# Shaping a nanobody against the helical face of HypA

The nanobody in this study covered the N-terminal helix of the hydrogenase maturation factor HypA, together with part of a second helix, the loop following it and a small patch of strand.

Target sequence: MHELSIVLNIIDIAESEAVKAGAVAVKRIELDIGKLSTVEPMAFDFAWKQAVRSTMLEHAERVTNYVSGKGRCTECGTVFGMNELYDPCPACGSFLSEVIEGRELQVKSINIDS

Starting nanobody: QVQLVESGGGMVQPGGSLRLSCAASGFTIGDYSMSWVRRAPGKGPEWVSTIARITGRMSYAESVEGRFTISRDNAKNTLYLQMNSLKPEDTALYYCAKHEVEGDDVGPLYWGQGTQVTVSS

Predicted complex (target, then binder):
Amino acid sequence: MHELSIVLNIIDIAESEAVKAGAVAVKRIELDIGKLSTVEPMAFDFAWKQAVRSTMLEHAERVTNYVSGKGRCTECGTVFGMNELYDPCPACGSFLSEVIEGRELQVKSINIDS
Amino acid sequence: QVQLVESGGGMVQPGGSLRLSCAASGFTIGDYSMSWVRRAPGKGPEWVSTIARITGRMSYAESVEGRFTISRDNAKNTLYLQMNSLKPEDTALYYCAKHEVEGDDVGPLYWGQGTQVTVSS
């Protein structure tokens, strides 16, 4: 359900923007998906291929940027790479961190060429 | 207080027909894209059909195109799925889903509890 829900919402956002711009089709869509978002790339790809049928995105090129995790330790302020939620701070060992990158779920751009 | 209640499922022979209903409350069904999604036993979710709020586009998965028809009745605030020429492969729990379309961030769809469709001889 997670990946399919995301795909269906992305299609809605992209079609809404394309209609506002007076387009009948989307040529290219660029997505930012954070690696800490728990989206599985293969499940996402499968859901996308099914759901774009007969939409304005059916023939669009999809570029998906998987954004690496980055956290800031709330105890010592160290900024560090995160591979999993709750990775410990490498400087002080704290598990208390703010995720500053890697949770993106957004349409970065669409290209609609008239 | 969004609520979606699916009904109309049941047991049917191959080649038979069923009409699923999804009664919506807490929002106006015509203001949102709506979908049908199904989950067969032991399988992941499969998109079935969508009716888009802006374009009115009705789209279908390849596996059901020509057999299933999505529709809505705004006066009854209800979404429908007419399923004809049913096959054993259509056996699944069928969910009605309300799309979320606000902002740049994608949100989760809201799902009903589902209605069971069983196609067997």

Residues are numbered sequentially along each chain, without an antibody numbering scheme. All structures and outcomes here were computed, and no affinity was measured.

At the start, the binder's CDR3 loop lay along target residues S5 to D12, while CDR2 reached target E15, S16 and V19. The framework also took part: binder W47 rested against target L4, L8, Q50 and A51, and binder E65 formed a salt bridge with target R53. Each candidate was made by substitution in the best nanobody so far, called the template, and compared with it.

## 1. S35V+L109F

Binder S35 in CDR1 only grazed target L8, while L109 in CDR3 packed against target S5 and L8. The modelled interaction got weaker, and the starting design remained the template. The complex could not be modelled reliably, so there were no new contacts to explain the loss.

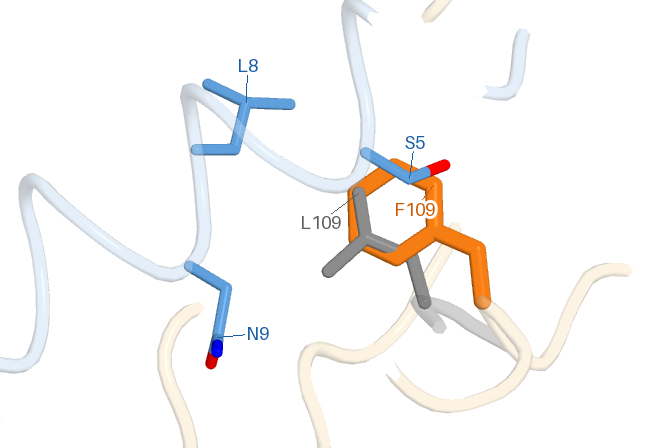
L109F is shown beside target S5, L8 and N9, with the old side chain gray, the new one orange and target residues blue. Only one of the repeated predictions is pictured each time, with dashes for its possible hydrogen bonds; some don't hold up in repeat predictions, and the text doesn't count them.

## 2. H99Y+V106W

In CDR3, H99 lay against target L8 and D12 and hydrogen-bonded to the latter, while V106 nestled among target I6, N9, I10 and L105. The pair was predicted to weaken binding and was dropped. No trustworthy pose emerged. Larger rings may have crowded sites that were already filled, but neither substitution was tested alone.

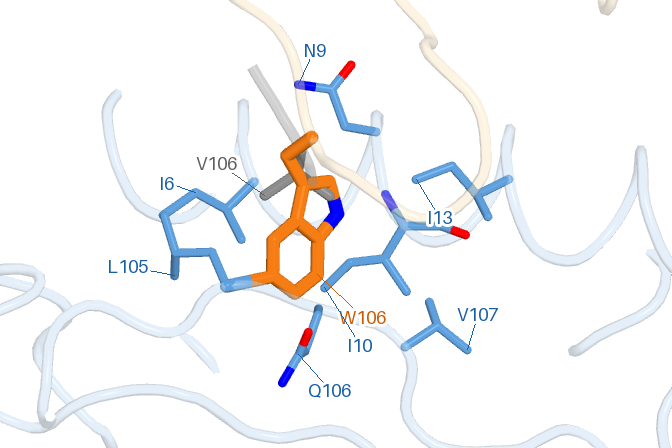
V106W is shown with target I6, N9, I10, I13 and L105.

## 3. T50D+R53S

Binder T50 and R53, both in CDR2, made only glancing contact with target L8 and S16, respectively. Predicted binding weakened, leaving the template unchanged. The binder's placement was too uncertain to interpret, although a carboxylate near a leucine would generally be a poor match.

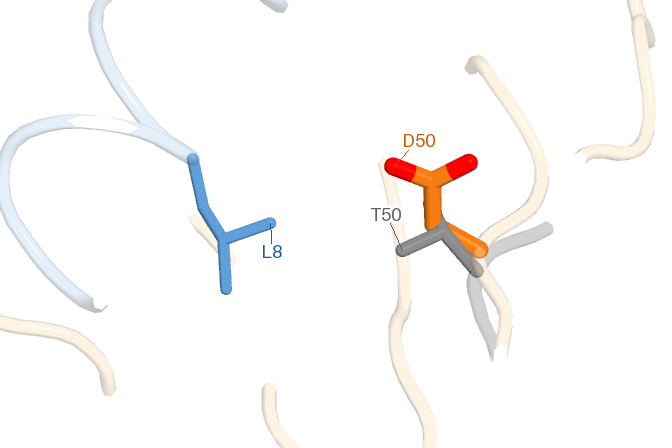
T50D is shown next to target L8.

## 4. A52W

The small A52 in CDR2 just brushed target E15. With tryptophan there, the modelled interaction got far stronger, and this candidate became the template.

W52 packed against target L8, I11, D12 and T55, and binder T55 gained contact with target M56. In exchange, binder R57 lost its salt bridge to target E15 and its packing on target T55, and binder E62 no longer leaned on target R53. The broad indole ring probably filled space between the helix and loop that alanine had left empty, outweighing those losses.

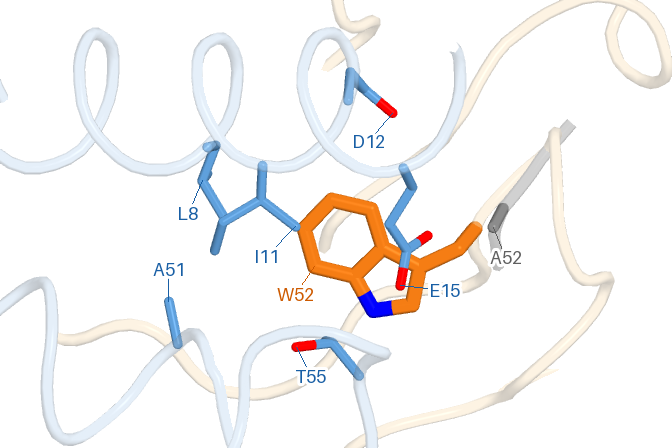
A52W is shown among target L8, I11, D12, E15, A51 and T55.

## 5. I54E+P108G

I54 in CDR2 rested on target E15, S16 and V19, and P108 in CDR3 lightly touched target N9. Together the substitutions were predicted to strengthen binding, and both were carried forward.

E54 stayed against target E15 and S16 but left V19. The backbone of G108 hydrogen-bonded to target N9, while that of binder E100 stopped doing so. Glycine has an amide hydrogen and a freedom of movement that proline lacks, which may have helped the loop settle, though this candidate could not separate the two effects.

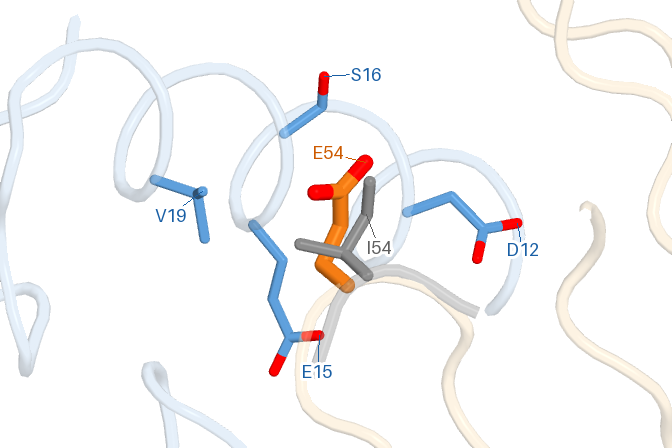
I54E is shown beside target D12, E15, S16 and V19.

## 6. G103Y+G108N

Within CDR3, G103 skimmed target I13 and G108 held its backbone bond to target N9. The modelled interaction weakened, so neither substitution was kept.

Y103 found no stable partner, and N108 preserved the backbone bond. Binder V101 lost its packing on target N9 and I13, suggesting that the loop had shifted. A close approach of like charges, binder D104 and target E17, also disappeared without rescuing the candidate.

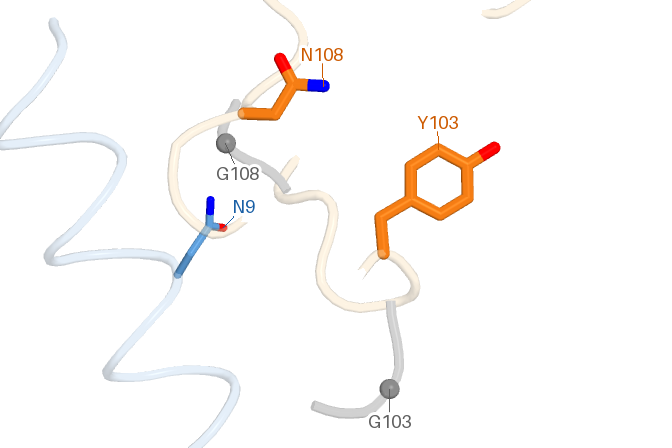
G103Y+G108N is shown near target N9, with the old binder laid onto the new pose.

## 7. E54D+G108P

Binder E54, lying against target E15 and S16, was shortened, and G108, bonded to target N9, reverted to proline. This was predicted to weaken binding, and the template stood.

D54 kept the same packing partners, but P108 scarcely reached target N9. Binder E100 regained its backbone bond to that residue, and binder Y95 packed on target M1. The missing bond at position 108 made proline a plausible cause, although aspartate may have contributed.

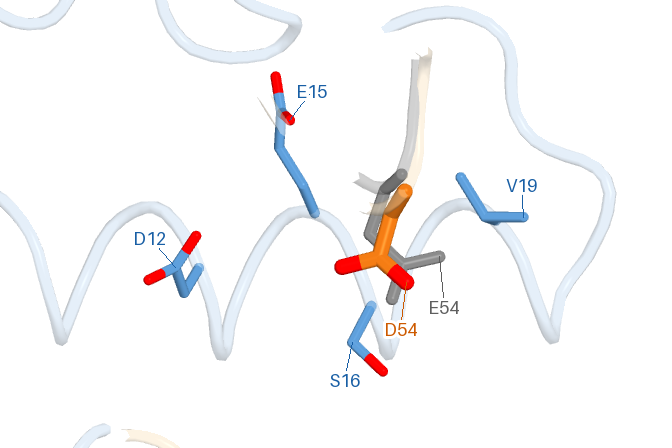
E54D is shown with target D12, E15, S16 and V19.

## 8. G30S+D105R

G30 in CDR1 had no consistent contact with the target, and D105 in CDR3 only grazed target I13. The modelled interaction got stronger, and both substitutions entered the template.

Direct contacts offered little explanation, since S30 remained unengaged and R105 still only brushed target I13. However, binder D104 no longer sat close to target E17. Reduced repulsion between an acidic loop and an acidic surface was one possible reason, but neither substitution could be credited individually.

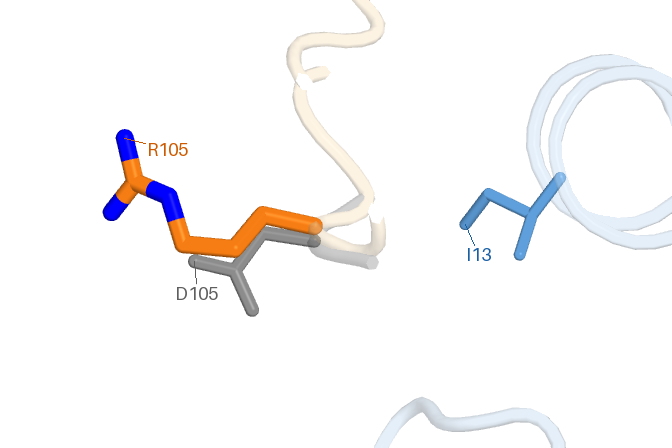
D105R is shown beside target I13.

## 9. G108E

Binder G108, whose backbone bonded to target N9, was given an acidic side chain. Predicted binding became weaker, and glycine stayed.

E108 hydrogen-bonded to target H2 and S5 instead. Farther away, hydrogen bonds were lost from binder E54 to target S16, binder S59 to target R53, and binder E62 to target Q50. Accommodating the glutamate may have nudged the whole nanobody out of position.

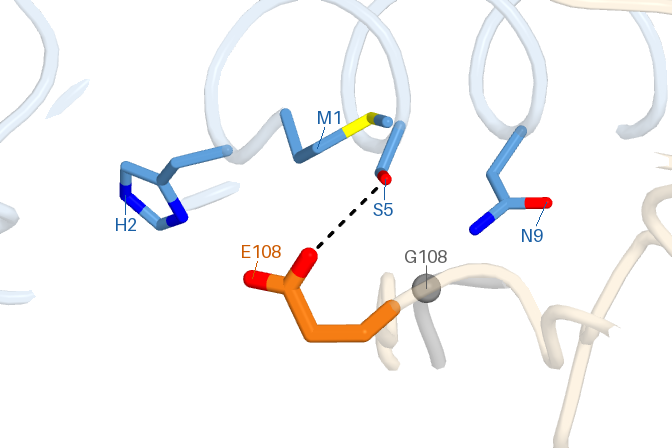
G108E is shown with target M1, H2, S5 and N9.

## 10. D104L

D104 in CDR3 made marginal contact with target I13. Leucine left the modelled interaction essentially unchanged and was not adopted. L104 packed against target E17, but this peripheral contact apparently added little. The close approach of like charges was already gone, perhaps leaving little repulsion to relieve.

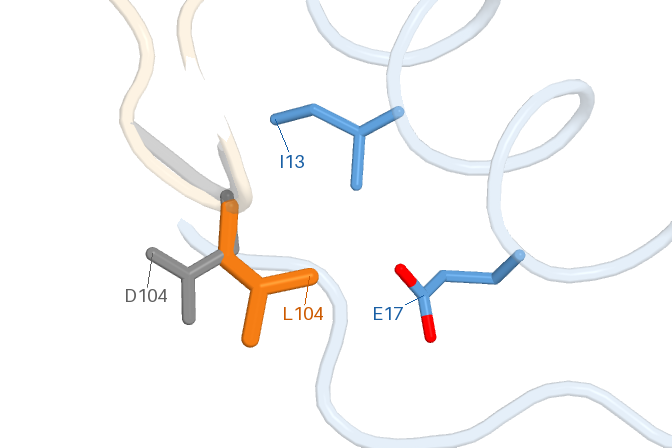
D104L is shown near target I13 and E17.

## 11. R105K+G108A

Binder R105 brushed target I13, and G108 made its backbone bond to target N9. These substitutions were predicted to weaken binding greatly and were discarded.

K105 touched the target as lightly as arginine had, whereas A108 lost the backbone bond. Binder E54 and E62 also lost their bonds to target S16 and Q50, and binder V101 came off target N9. Even a methyl group at position 108 may have disturbed the fit, though a role for lysine was not excluded.

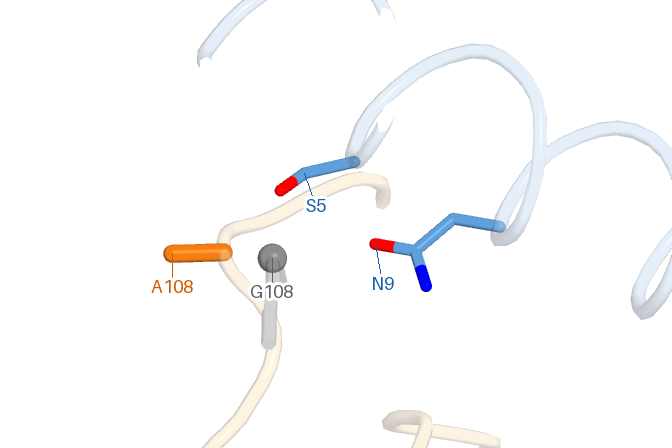
G108A is shown beside target S5 and N9.

## 12. G108Y

Tyrosine alone replaced binder G108, a backbone partner of target N9. The modelled interaction got far weaker, and the template was retained.

Y108 kept the backbone bond, while binder E54 lost its hydrogen bond to target S16. That change hardly explained so large a drop. The result suggested that glycine's small size or flexibility mattered beyond the bond itself.

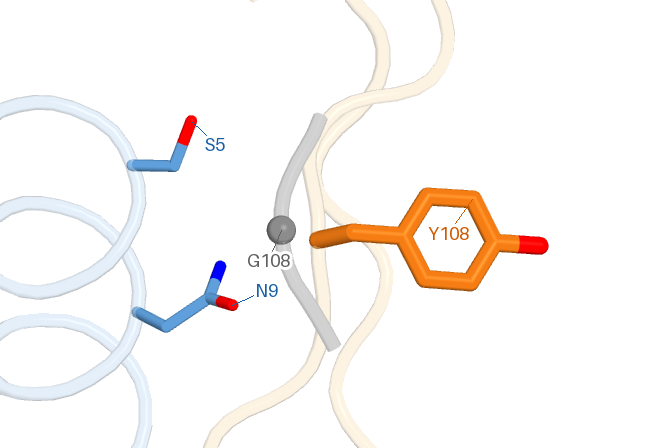
G108Y is shown with target S5 and N9.

## 13. S59A+G108I

S59 in CDR2 hydrogen-bonded to the backbone of target R53, and G108 in CDR3 bonded to target N9. Much weaker binding was predicted, so the pair was set aside.

Lacking a hydroxyl, A59 merely skimmed target R53 and S54, and I108 hardly touched target N9. The bond from binder E62 to target Q50 also went. Polar anchors were thus lost on both helix and loop, and either substitution could have been costly.

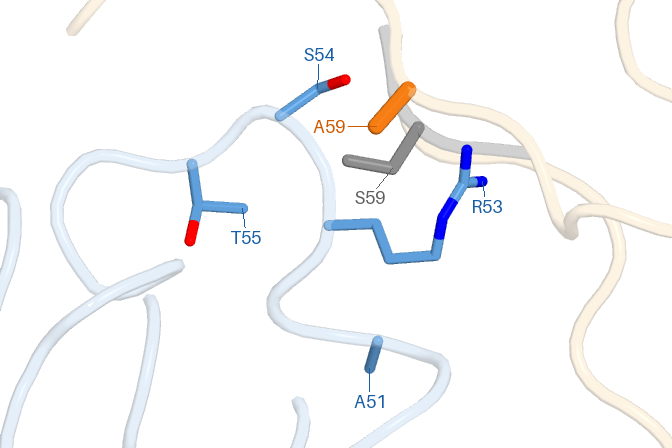
S59A is shown near target A51, R53, S54 and T55.

## 14. S59Y

Binder S59, bonded to the backbone of target R53, was exchanged for a larger hydroxyl-bearing residue. The modelled interaction weakened sharply, and serine was kept.

Y59 hydrogen-bonded to target E15 and packed on target E15, S54 and T55. Binder R53 gained a salt bridge to target D12 and a hydrogen bond to target S16. However, binder W52 traded target L8 and T55 for E15, on which binder E54 no longer packed. Tyrosine probably displaced the tryptophan, at a cost the new polar contacts could not repay.

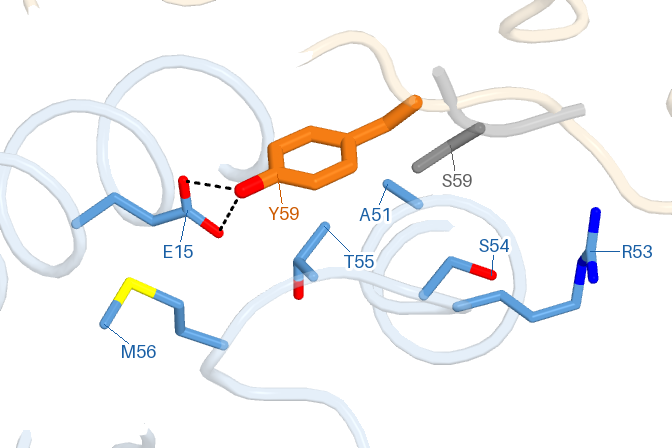
S59Y is shown among target E15, A51, R53, S54, T55 and M56.

## 15. G108F

Phenylalanine took the place of binder G108 at its backbone contact with target N9. This was predicted to weaken binding substantially and was not carried forward.

F108 only grazed target N9, and binder V106 lost its packing there. Binder E54 and S59 lost their bonds to target S16 and R53. As with tyrosine, an aromatic ring seemed hard to accommodate at this point in the loop.

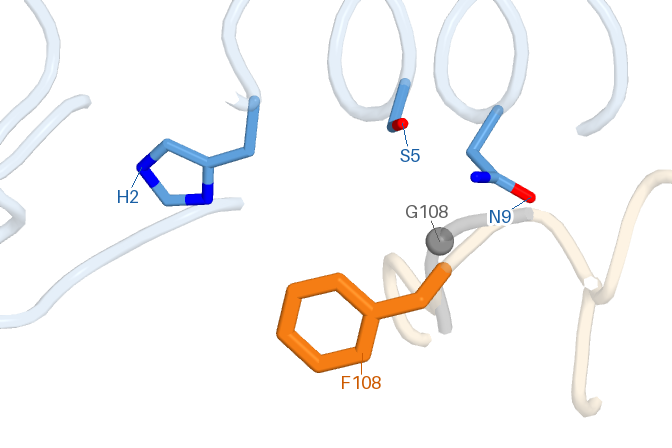
G108F is shown beside target H2, S5 and N9.

## 16. W52A+E54I

Two CDR2 residues reverted to their starting identities. W52 had covered target L8, I11, D12 and T55, while E54 had packed on target E15 and S16 and bonded to the latter. The modelled interaction became far weaker, and the template held.

A52 just brushed target E15, and I54 lay on target S16 and V19. Binder R57 recovered its original contacts, but binder T55, S59 and E62 lost theirs with target M56, R53 and Q50. Given candidate 4, removing the tryptophan probably accounted for much of the decline.

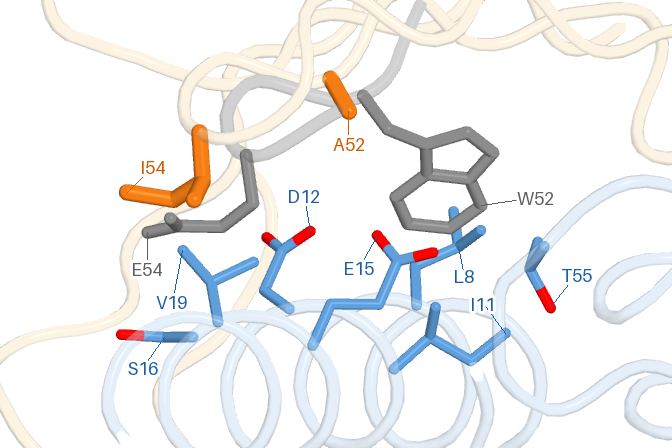
W52A+E54I is shown with target L8, I11, D12, E15, S16, V19 and T55.

## 17. D104W+G108A

Binder D104 lightly touched target I13, and G108 bonded to target N9. Predicted binding was far weaker, and neither substitution was retained.

W104 hydrogen-bonded to target E17, packed on it and on target V107, K108, S109 and I110, and formed a backbone-to-backbone bond with target V107. A108 again lost the bond to target N9. Alanine, shared with candidate 11, was the likelier liability, but the tryptophan was never tested alone.

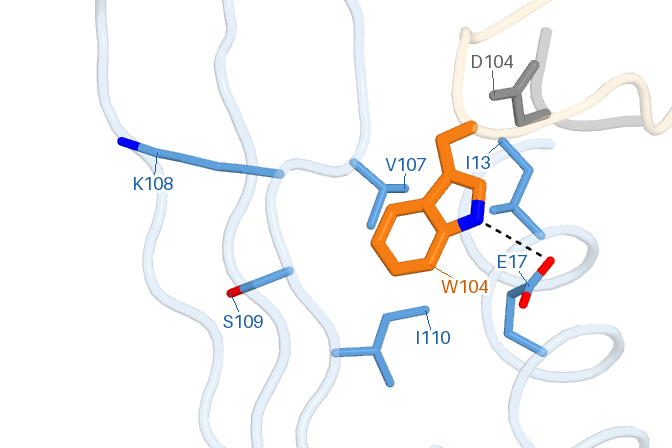
D104W is shown among target I13, E17, V107, K108, S109 and I110.

## 18. R57Y+L109F

R57 in CDR2 skimmed target S54, T55 and M56, while L109 in CDR3 sat against target S5 and L8. The modelled interaction got much weaker, leaving the template in place.

Y57 only brushed target S54 and T55. F109 kept leucine's partners, but binder W47 lost its packing on target L8. The ring may have crowded that shared patch, which would also fit candidate 1, although neither candidate isolated L109F.

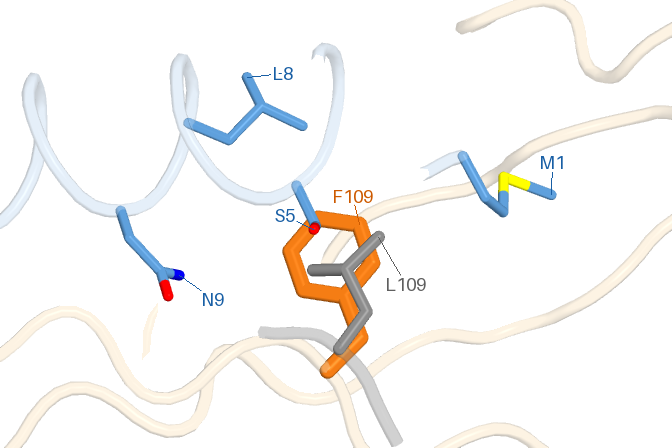
L109F is shown with target M1, S5, L8 and N9.

## The resulting design and what HypA wants

The best design was candidate 8, which carried G30S+A52W+I54E+D105R+P108G. Its interface was modelled with confidence, and it was predicted to bind far more strongly than the starting nanobody.

Final nanobody: QVQLVESGGGMVQPGGSLRLSCAASGFTISDYSMSWVRRAPGKGPEWVSTIWRETGRMSYAESVEGRFTISRDNAKNTLYLQMNSLKPEDTALYYCAKHEVEGDRVGGLYWGQGTQVTVSS

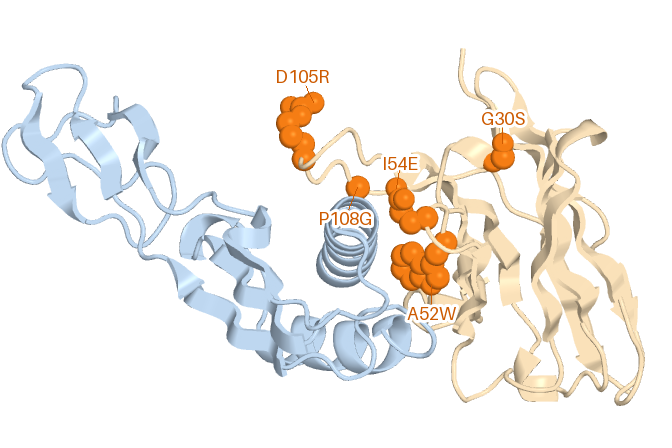
The whole final complex is shown with the target pale blue, the binder pale orange and the side chains that differ from the start as orange spheres.

The predictions most clearly favored a large aromatic residue, tryptophan, at binder position 52 to bridge the target's helix and loop, and glycine at 108 beside target N9. They also favored a small hydrogen-bonding serine at 59. Binder E54, S30 and R105 came in with predicted gains, but their separate contributions remained unknown.

Around these, binder W47, V101, V106 and L109 supplied hydrophobic packing along the first helix, binder S33 and H99 hydrogen-bonded to target D12, and binder E65 paired with target R53. The predictions argued against every side chain tried at binder position 108 and against tyrosine at 59. Less certainly, they disfavored larger rings at 99, 106 and 109. Overall, they favored filling open space near target L8 and I11 while leaving the existing packing and backbone bonds largely undisturbed.